The starting design was a 116-residue nanobody that sat with all three CDRs against a mostly helical face of its target, a guanylate cyclase domain-containing protein from Actinophytocola.

Target sequence: MLVLDIANSTARANPAKGRFRRVMYDLLDEAMRASGIADQHHDPPIDRGDGALVLFHPADQVPKTLLLSRLLPALEHLLTEHNEHHPEQAFQLRAAAHAGEVHYDRWGPYGDDLDLVCRLLDAPALKRVLASAAEPMALVVSDHLYRSIVRHGYADIDGGRFTPLVNVDVAGTAHTGWVPATRAAPRPLSVAGGTQTAGDRPS

Starting nanobody: EVQLQASGGGLVQAGGSLRLSCAASRSLSEFFRMGWYRQAPGKQRELVASIYITGKTYYPDSVKGRFAISRDNAENTVYLQMNSLKPEDTAVYYCNTKSFLGRDFWGQGTQVTVSS

Structure prediction before any mutation:
Amino acid sequence: MLVLDIANSTARANPAKGRFRRVMYDLLDEAMRASGIADQHHDPPIDRGDGALVLFHPADQVPKTLLLSRLLPALEHLLTEHNEHHPEQAFQLRAAAHAGEVHYDRWGPYGDDLDLVCRLLDAPALKRVLASAAEPMALVVSDHLYRSIVRHGYADIDGGRFTPLVNVDVAGTAHTGWVPATRAAPRPLSVAGGTQTAGDRPS
Amino acid sequence: EVQLQASGGGLVQAGGSLRLSCAASRSLSEFFRMGWYRQAPGKQRELVASIYITGKTYYPDSVKGRFAISRDNAENTVYLQMNSLKPEDTAVYYCNTKSFLGRDFWGQGTQVTVSS
Repeated sequence: MLVLDIANSTARANPAKGRFRRVMYDLLDEAMRASGIADQHHDPPIDRGDGALVLFHPADQVPKTLLLSRLLPALEHLLTEHNEHHPEQAFQLRAAAHAGEVHYDRWGPYGDDLDLVCRLLDAPALKRVLASAAEPMALVVSDHLYRSIVRHGYADIDGGRFTPLVNVDVAGTAHTGWVPATRAAPRPLSVAGGTQTAGDRPS
Repeated sequence: EVQLQASGGGLVQAGGSLRLSCAASRSLSEFFRMGWYRQAPGKQRELVASIYITGKTYYPDSVKGRFAISRDNAENTVYLQMNSLKPEDTAVYYCNTKSFLGRDFWGQGTQVTVSS
């Protein structure tokens, strides 16, 4: 399961909220296509107002490794490029990923695993990572996904970049969330006429 | 490792056309995005075209409508068709690919010179 939230959405006017939601869904759809994830591999995204919940089917064609090695990286790249190309429409995302059981009733999905992924998403430590990062998206993965996929380095995922920065409590049980390394955001230099001292070349 | 080989640069009169090619040593399906950048002397490197694994394209306003990026997956080659060339398009052109995990690969530049 994947959960997304638009950061600081409640501080924005309603027309801007609508635009950011549209862009978020457009970027998610593009990331799905780039990753080879078709509509049959997941339920229709569940709208959360300022975010989305995506429930993936346990199909052989959409392994947990694709979520971490293709979909989430692609989404971050697309958001980075959106913010660069449309700076007046820039926004940030928080993302949480977990593998677990989902229960359904007539009101929608529920259960301890859904509670866990939502608490990982809302963790203050994850919000702090996003606030200081150059990247426009902060990701946390559950300890289950870390131990089953990330630490093994499947699909060239660099498990050494992940640190156990997030700790949450669900029903009296402590849970660890793992966060990939980010770059520090550029500092402003001065008031008028100041420029950020960014511009290191890729290596 | 990935090697990119850019070619097709040269001297052309204003209003003319050139086609750049970039051959990759790997399947293009391994890359999230492929693109062309240019750098004029004393200026910063700038993006001029991108093509995503989905086939979606992007162009900055300075070249939109004049440049077209395309690919041939069978030949592992990315193309830049440059039309209605202007003297300000004079630069070294570089092809680039980006993997899903964020790793960038760069080709050697090819010089494009547009005479007035």

Numbering runs sequentially along each chain, not by an antibody scheme. All structures here were predicted, and every outcome was computed from them, not measured.

In CDR1, the binder's Phe32 lay against target Ala34, Ala74, His77 and Leu78, and its Arg33 formed a salt bridge with target Glu81. In CDR2, Tyr52 reached target Leu78 and Glu81, Ile53 touched Ala34, Thr54 hydrogen-bonded to Glu30, and Tyr58 met His85. In CDR3, Lys98 rested on target His77, Phe100 covered Ala34, Arg70 and Ala74, and Leu101 reached Ser69 and Asp156. Both chains have an Arg33.

Each round mutated the parent, meaning the best binder so far.

## Round 1: positions 58 and 100

With Tyr58 to Leu and Phe100 to Val, predicted binding came out far weaker than for the starting design. The rings had touched target His85 and the Ala34, Arg70 and Ala74 patch, respectively. Without them the binder could not be placed reliably. Lost aromatic surface was a plausible cause, but the two mutations could not be separated.

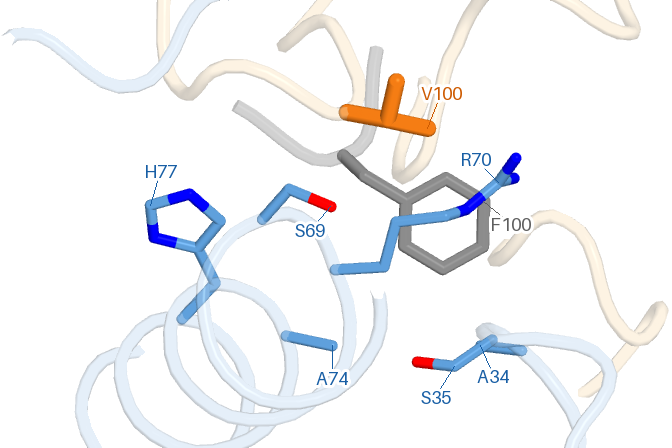
Phe100 to Val near target Ala34, Arg70, Ala74 and His77, with the old side chain gray, the new one orange and target residues blue. These views use one predicted model apiece and draw its polar contacts as dashes; some don't hold up in repeat predictions, and the text doesn't count them.

## Round 2: positions 33 and 101

The modeled complex suggested that Arg33 to Phe with Leu101 to Met loosened binding. Phe33 gave up the salt bridge to target Glu81 and found no lasting replacement, while Met101 kept target Ser69 but lost Asp156. Either loss could have contributed.

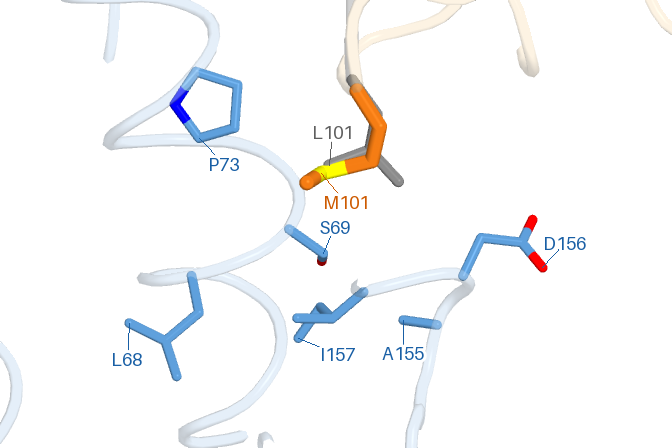
Leu101 to Met near target Ser69, Pro73 and Asp156.

## Round 3: position 52

The Tyr52 to Ser variant was predicted to keep about the parent's affinity, and was not adopted. Serine lost tyrosine's contact with target Leu78 and hydrogen bond to Glu81, and only grazed Glu30. Binder Tyr58 also left target His85, though binder Ser29 gained a backbone hydrogen bond to target Arg70. Tyrosine apparently offered little that could not be made up elsewhere.

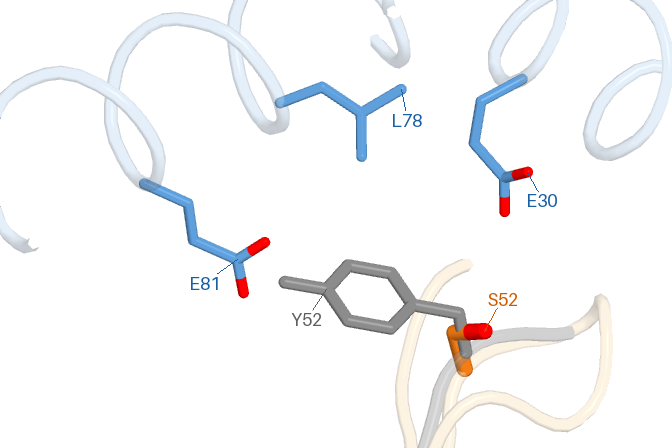
Tyr52 to Ser near target Glu30, Leu78 and Glu81.

## Round 4: position 52

If tested, Tyr52 to Arg would be expected to come out ahead of the parent. Arginine kept the contact with target Leu78 and made salt bridges to both Glu30 and Glu81, where tyrosine had hydrogen-bonded only to Glu81. Binder Lys56 also settled against Glu30, albeit near the like-charged target Arg33. A long, positive side chain seemed well suited to spanning these acids, and this became the parent.

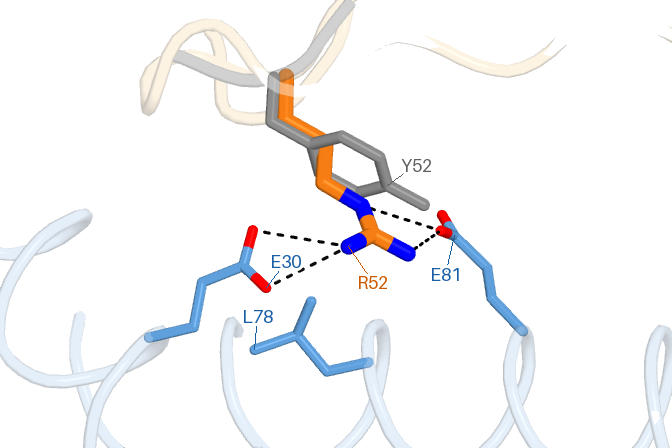
Tyr52 to Arg near target Glu30, Leu78 and Glu81.

## Round 5: position 58

The likely effect of Tyr58 to Phe was that binding got neither stronger nor weaker. Either ring lay against target His85, so the hydroxyl looked dispensable. Binder Phe32 lost its contact with target Ala34 at no evident cost. The parent stayed.

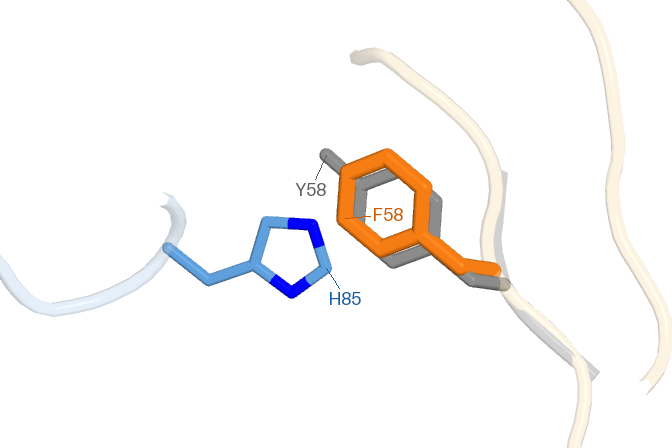
Tyr58 to Phe beside target His85.

## Round 6: positions 58 and 99

Bearing Tyr58 to Phe and Ser99 to Glu, the binder was predicted to bind more strongly, and both mutations were carried forward. Since Phe58 alone had been neutral, the gain pointed to Glu99 in CDR3. The contacts did not explain it: Phe58 still met target His85, and glutamate only brushed target His77, as serine had.

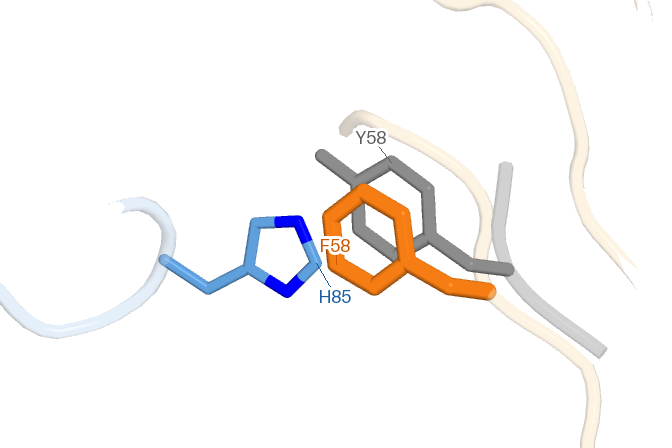
Tyr58 to Phe beside target His85.

## Round 7: positions 52 and 99

With Arg52 to Gly and Glu99 to Gln, computed binding was far weaker than the parent's. The binder took a different pose, in which Gly52 merely skimmed target His77 and Glu81 while Gln99 lay against Pro73. Losing the salt bridges to target Glu30 and Glu81 probably hurt, but the share of each mutation was unclear.

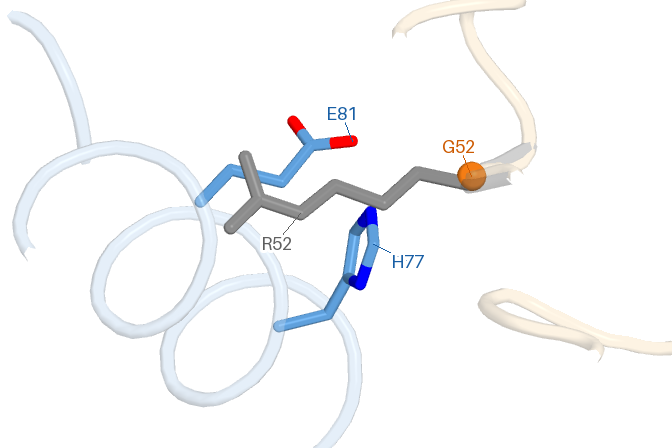
Arg52 to Gly near target His77 and Glu81, with the old binder laid onto the new pose.

## Round 8: position 58

The modeled complex suggested that Phe58 to Tyr left binding essentially unchanged. Restoring the hydroxyl preserved the contact with target His85, which supported Glu99 as the source of the gain in round 6. The parent kept Phe58.

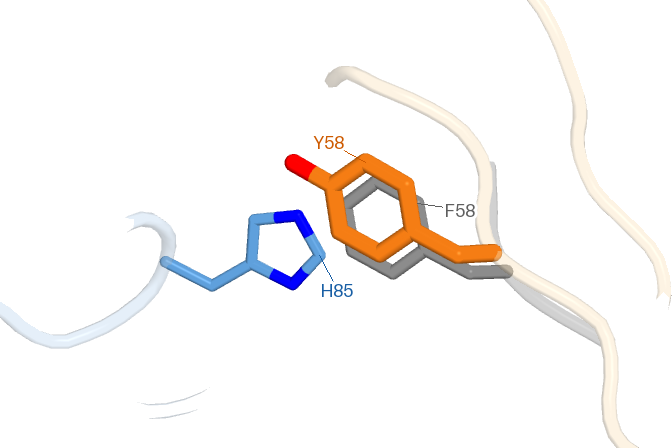
Phe58 to Tyr beside target His85.

## Round 9: positions 53 and 58

The variant with Ile53 to Tyr and Phe58 to Trp was predicted to lose affinity. Tyr53 still touched target Ala34, and Trp58 added a hydrogen bond to His85. However, binder Thr54 came away from target Arg33 and Ala34, and the parent's backbone hydrogen bond between Ser29 and target Arg70 disappeared. One or both bulkier residues may have disturbed how the loops sat.

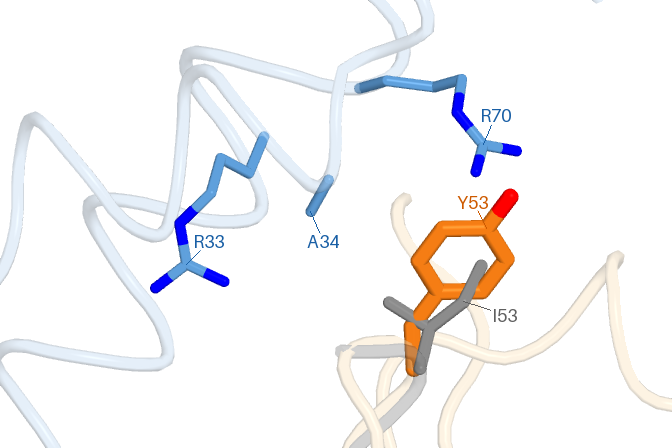
Ile53 to Tyr near target Arg33, Ala34 and Arg70.

## Round 10: position 100

Phe100 to Ile would be expected to fall far behind the parent in a test. Isoleucine kept target Arg70, Ala74 and the backbone hydrogen bond to His77, but no longer reached Ala34. Binder Leu101 moved from target Ser69 to Pro73, and Ser29 lost its bond to Arg70. Hydrophobicity alone was apparently insufficient: the patch seemed to need a ring's reach and flat shape, which also fitted the valine result in round 1.

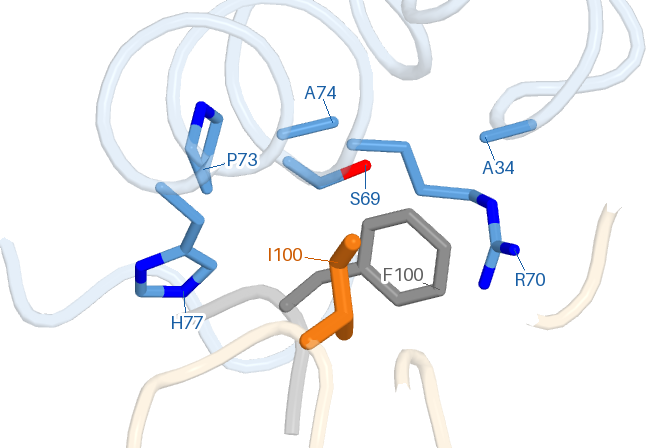
Phe100 to Ile near target Ala34, Arg70, Ala74 and His77.

## Round 11: position 98

The predicted effect of Lys98 to Leu was stronger binding, making this the new parent. Both side chains rested on target His77, so the contacts alone gave no explanation. Leucine may have offered the histidine ring a nonpolar surface without the cost of partly burying an unpaired charge.

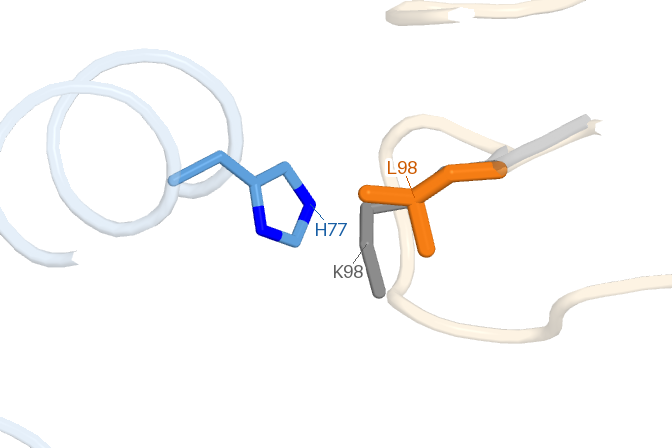
Lys98 to Leu beside target His77.

## Round 12: position 32

Bearing Phe32 to Gly, the binder was computed to bind far less strongly. The ring had spanned target Ala34, Ala74, His77 and Leu78, and without it no dependable binding position emerged. Small alanines leave room for a large side chain on a helical surface, and Phe32 probably anchored the binder by filling it.

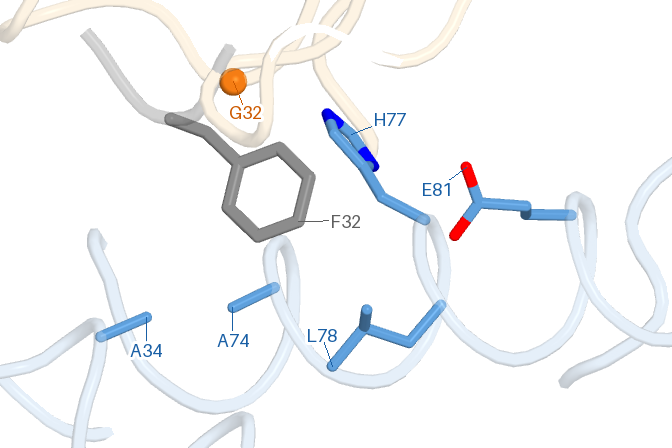
Phe32 to Gly near target Ala34, Ala74, His77 and Leu78.

## Round 13: position 33

With binder Arg33 to Asn, predicted binding came out weaker. The salt bridge to target Glu81 vanished and the pose shifted. Asn33 now touched target Leu189, while binder Tyr37, Leu47 and Ser50 met the stretch from Pro188 to Ser190. Meanwhile Arg52 left target Leu78 and Thr54 left Glu30. Together with round 2, this suggested that a positive charge here helped hold the binder on the helices.

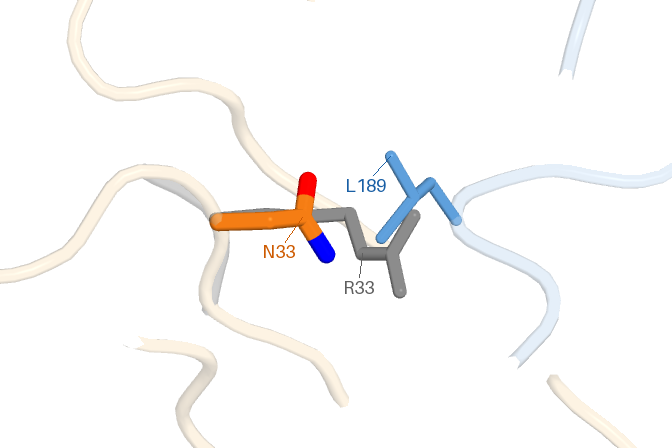
Binder Arg33 to Asn near target Leu189, with the old binder laid onto the new pose.

## Round 14: position 100

The model suggested that Phe100 to Tyr made no real difference to binding. Tyrosine kept all of phenylalanine's contacts and added a hydrogen bond to the backbone of target Ala34. That bond may only have repaid the cost of taking the hydroxyl out of water. The ring seemed to be what mattered, and Phe100 stayed.

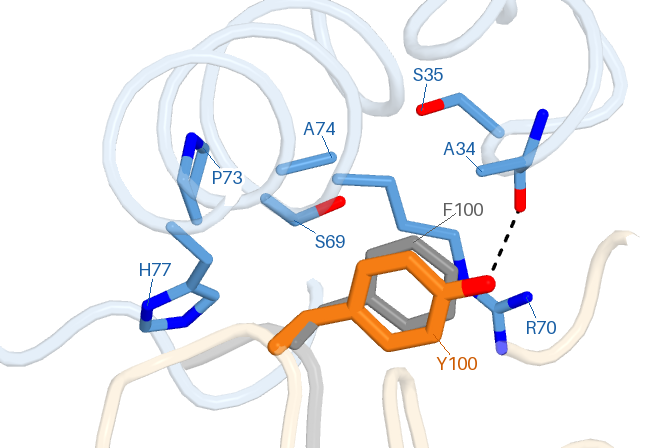
Phe100 to Tyr near target Ala34, Arg70, Ala74 and His77.

## Round 15: position 52

The Arg52 to Gly variant was expected to lose affinity. Glycine made no sustained contact, giving up target Leu78 and the salt bridges to Glu30 and Glu81, and binder Thr54 eased away from Glu30. This isolated a cost for removing the arginine. The drop was smaller than in round 7, though the parents differed.

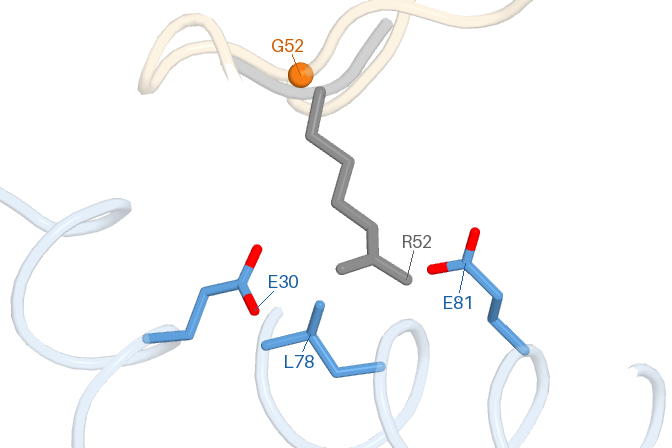
Arg52 to Gly near target Glu30, Leu78 and Glu81.

## Round 16: positions 29 and 52

If tested, Ser29 to Phe with Arg52 to Ser would be expected to trail the parent by a wide margin. No trustworthy pose was found. Serine could not replace arginine's salt bridges, and a bulky ring in CDR1 may have upset the backbone hydrogen bond to target Arg70, although Phe29 was never tried alone.

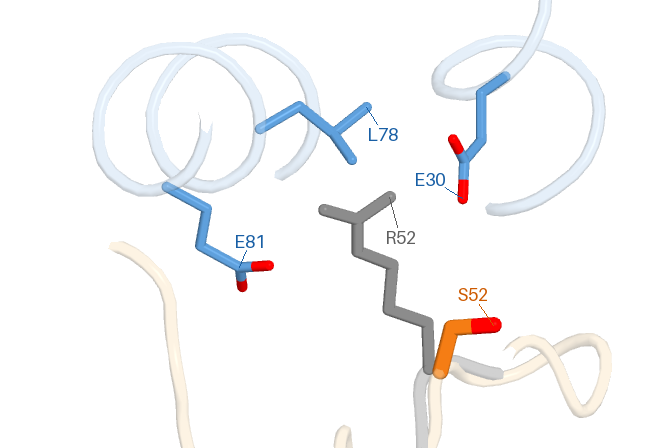
Arg52 to Ser near target Glu30, Leu78 and Glu81, with the variant laid onto the earlier design's pose.

## Round 17: positions 52 and 100

The likely effect of Arg52 to Phe with Phe100 to Tyr was much weaker predicted binding. Tyr100 made the same contacts as in round 14, where it had been neutral, which pointed to position 52. Phe52 lay against target Leu78 and Glu81 but could not form salt bridges, and binder Lys56 lost its own to Glu30. Bulk apparently could not stand in for charge between these acids.

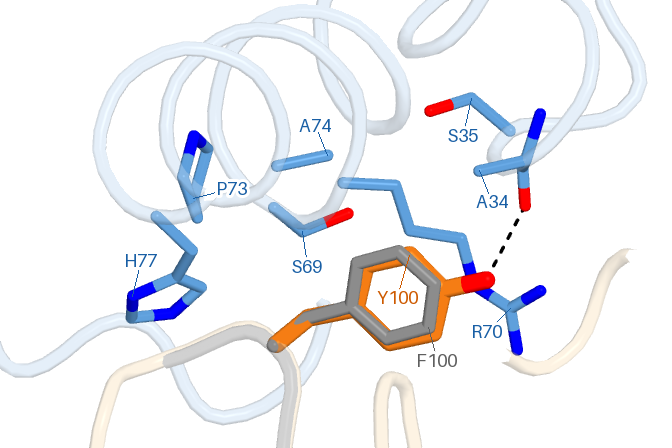
Phe100 to Tyr near target Ala34, Arg70, Ala74 and His77.

## Round 18: positions 32 and 56

Bearing Phe32 to Ile and Lys56 to Asp, the binder was predicted to bind far less strongly. Ile32 kept target Ala74 and His77 but missed Ala34 and Leu78, while Asp56 turned a salt bridge with target Glu30 into a close pairing of like charges. The pose shifted, and Phe100 lost its backbone hydrogen bond to His77. Either mutation could have been damaging.

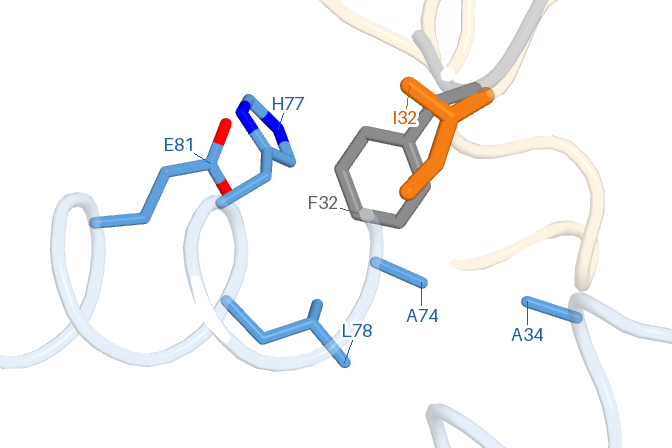
Phe32 to Ile near target Ala34, Ala74, His77 and Leu78.

## The final design

The best design came from round 11 and carried Tyr52 to Arg, Tyr58 to Phe, Lys98 to Leu and Ser99 to Glu. Its interface was modeled with confidence, and its predicted binding was far stronger than that of the starting design.

Final nanobody: EVQLQASGGGLVQAGGSLRLSCAASRSLSEFFRMGWYRQAPGKQRELVASIRITGKTFYPDSVKGRFAISRDNAENTVYLQMNSLKPEDTAVYYCNTLEFLGRDFWGQGTQVTVSS

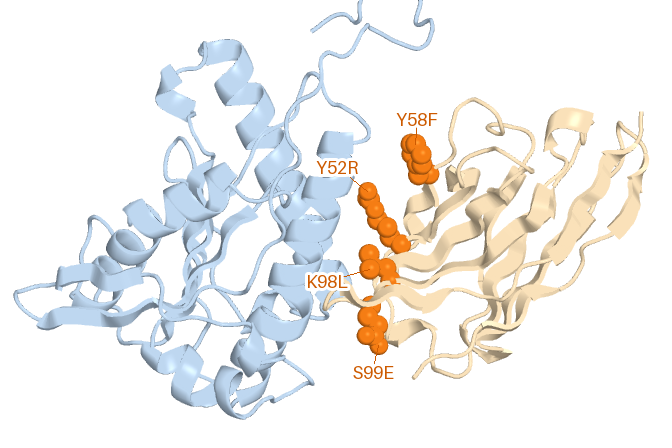
The whole final complex, with the target pale blue, the binder pale orange and side chains that differ from the start as orange spheres.

## What the predictions favor

The predictions favor aromatic rings at binder positions 32 and 100, covering the target surface around Ala34, Ala74 and His77. Phe served at 32, and Phe or Tyr at 100. They also favor positive charge facing the target's acids: binder Arg33 at Glu81, and Arg52 between Glu30 and Glu81, with Lys56 nearby.

At the edges, Leu was preferred to Lys at 98, and Glu to Ser at 99, the latter for no visible reason. Phe and Tyr were interchangeable at 58.

The changes to avoid are removing the ring at 32 or 100 and replacing either arginine with a neutral residue. An acid at 56, extra bulk at 29, 53 or 58, and Met at 101 also deserve caution, though each was seen only alongside another mutation.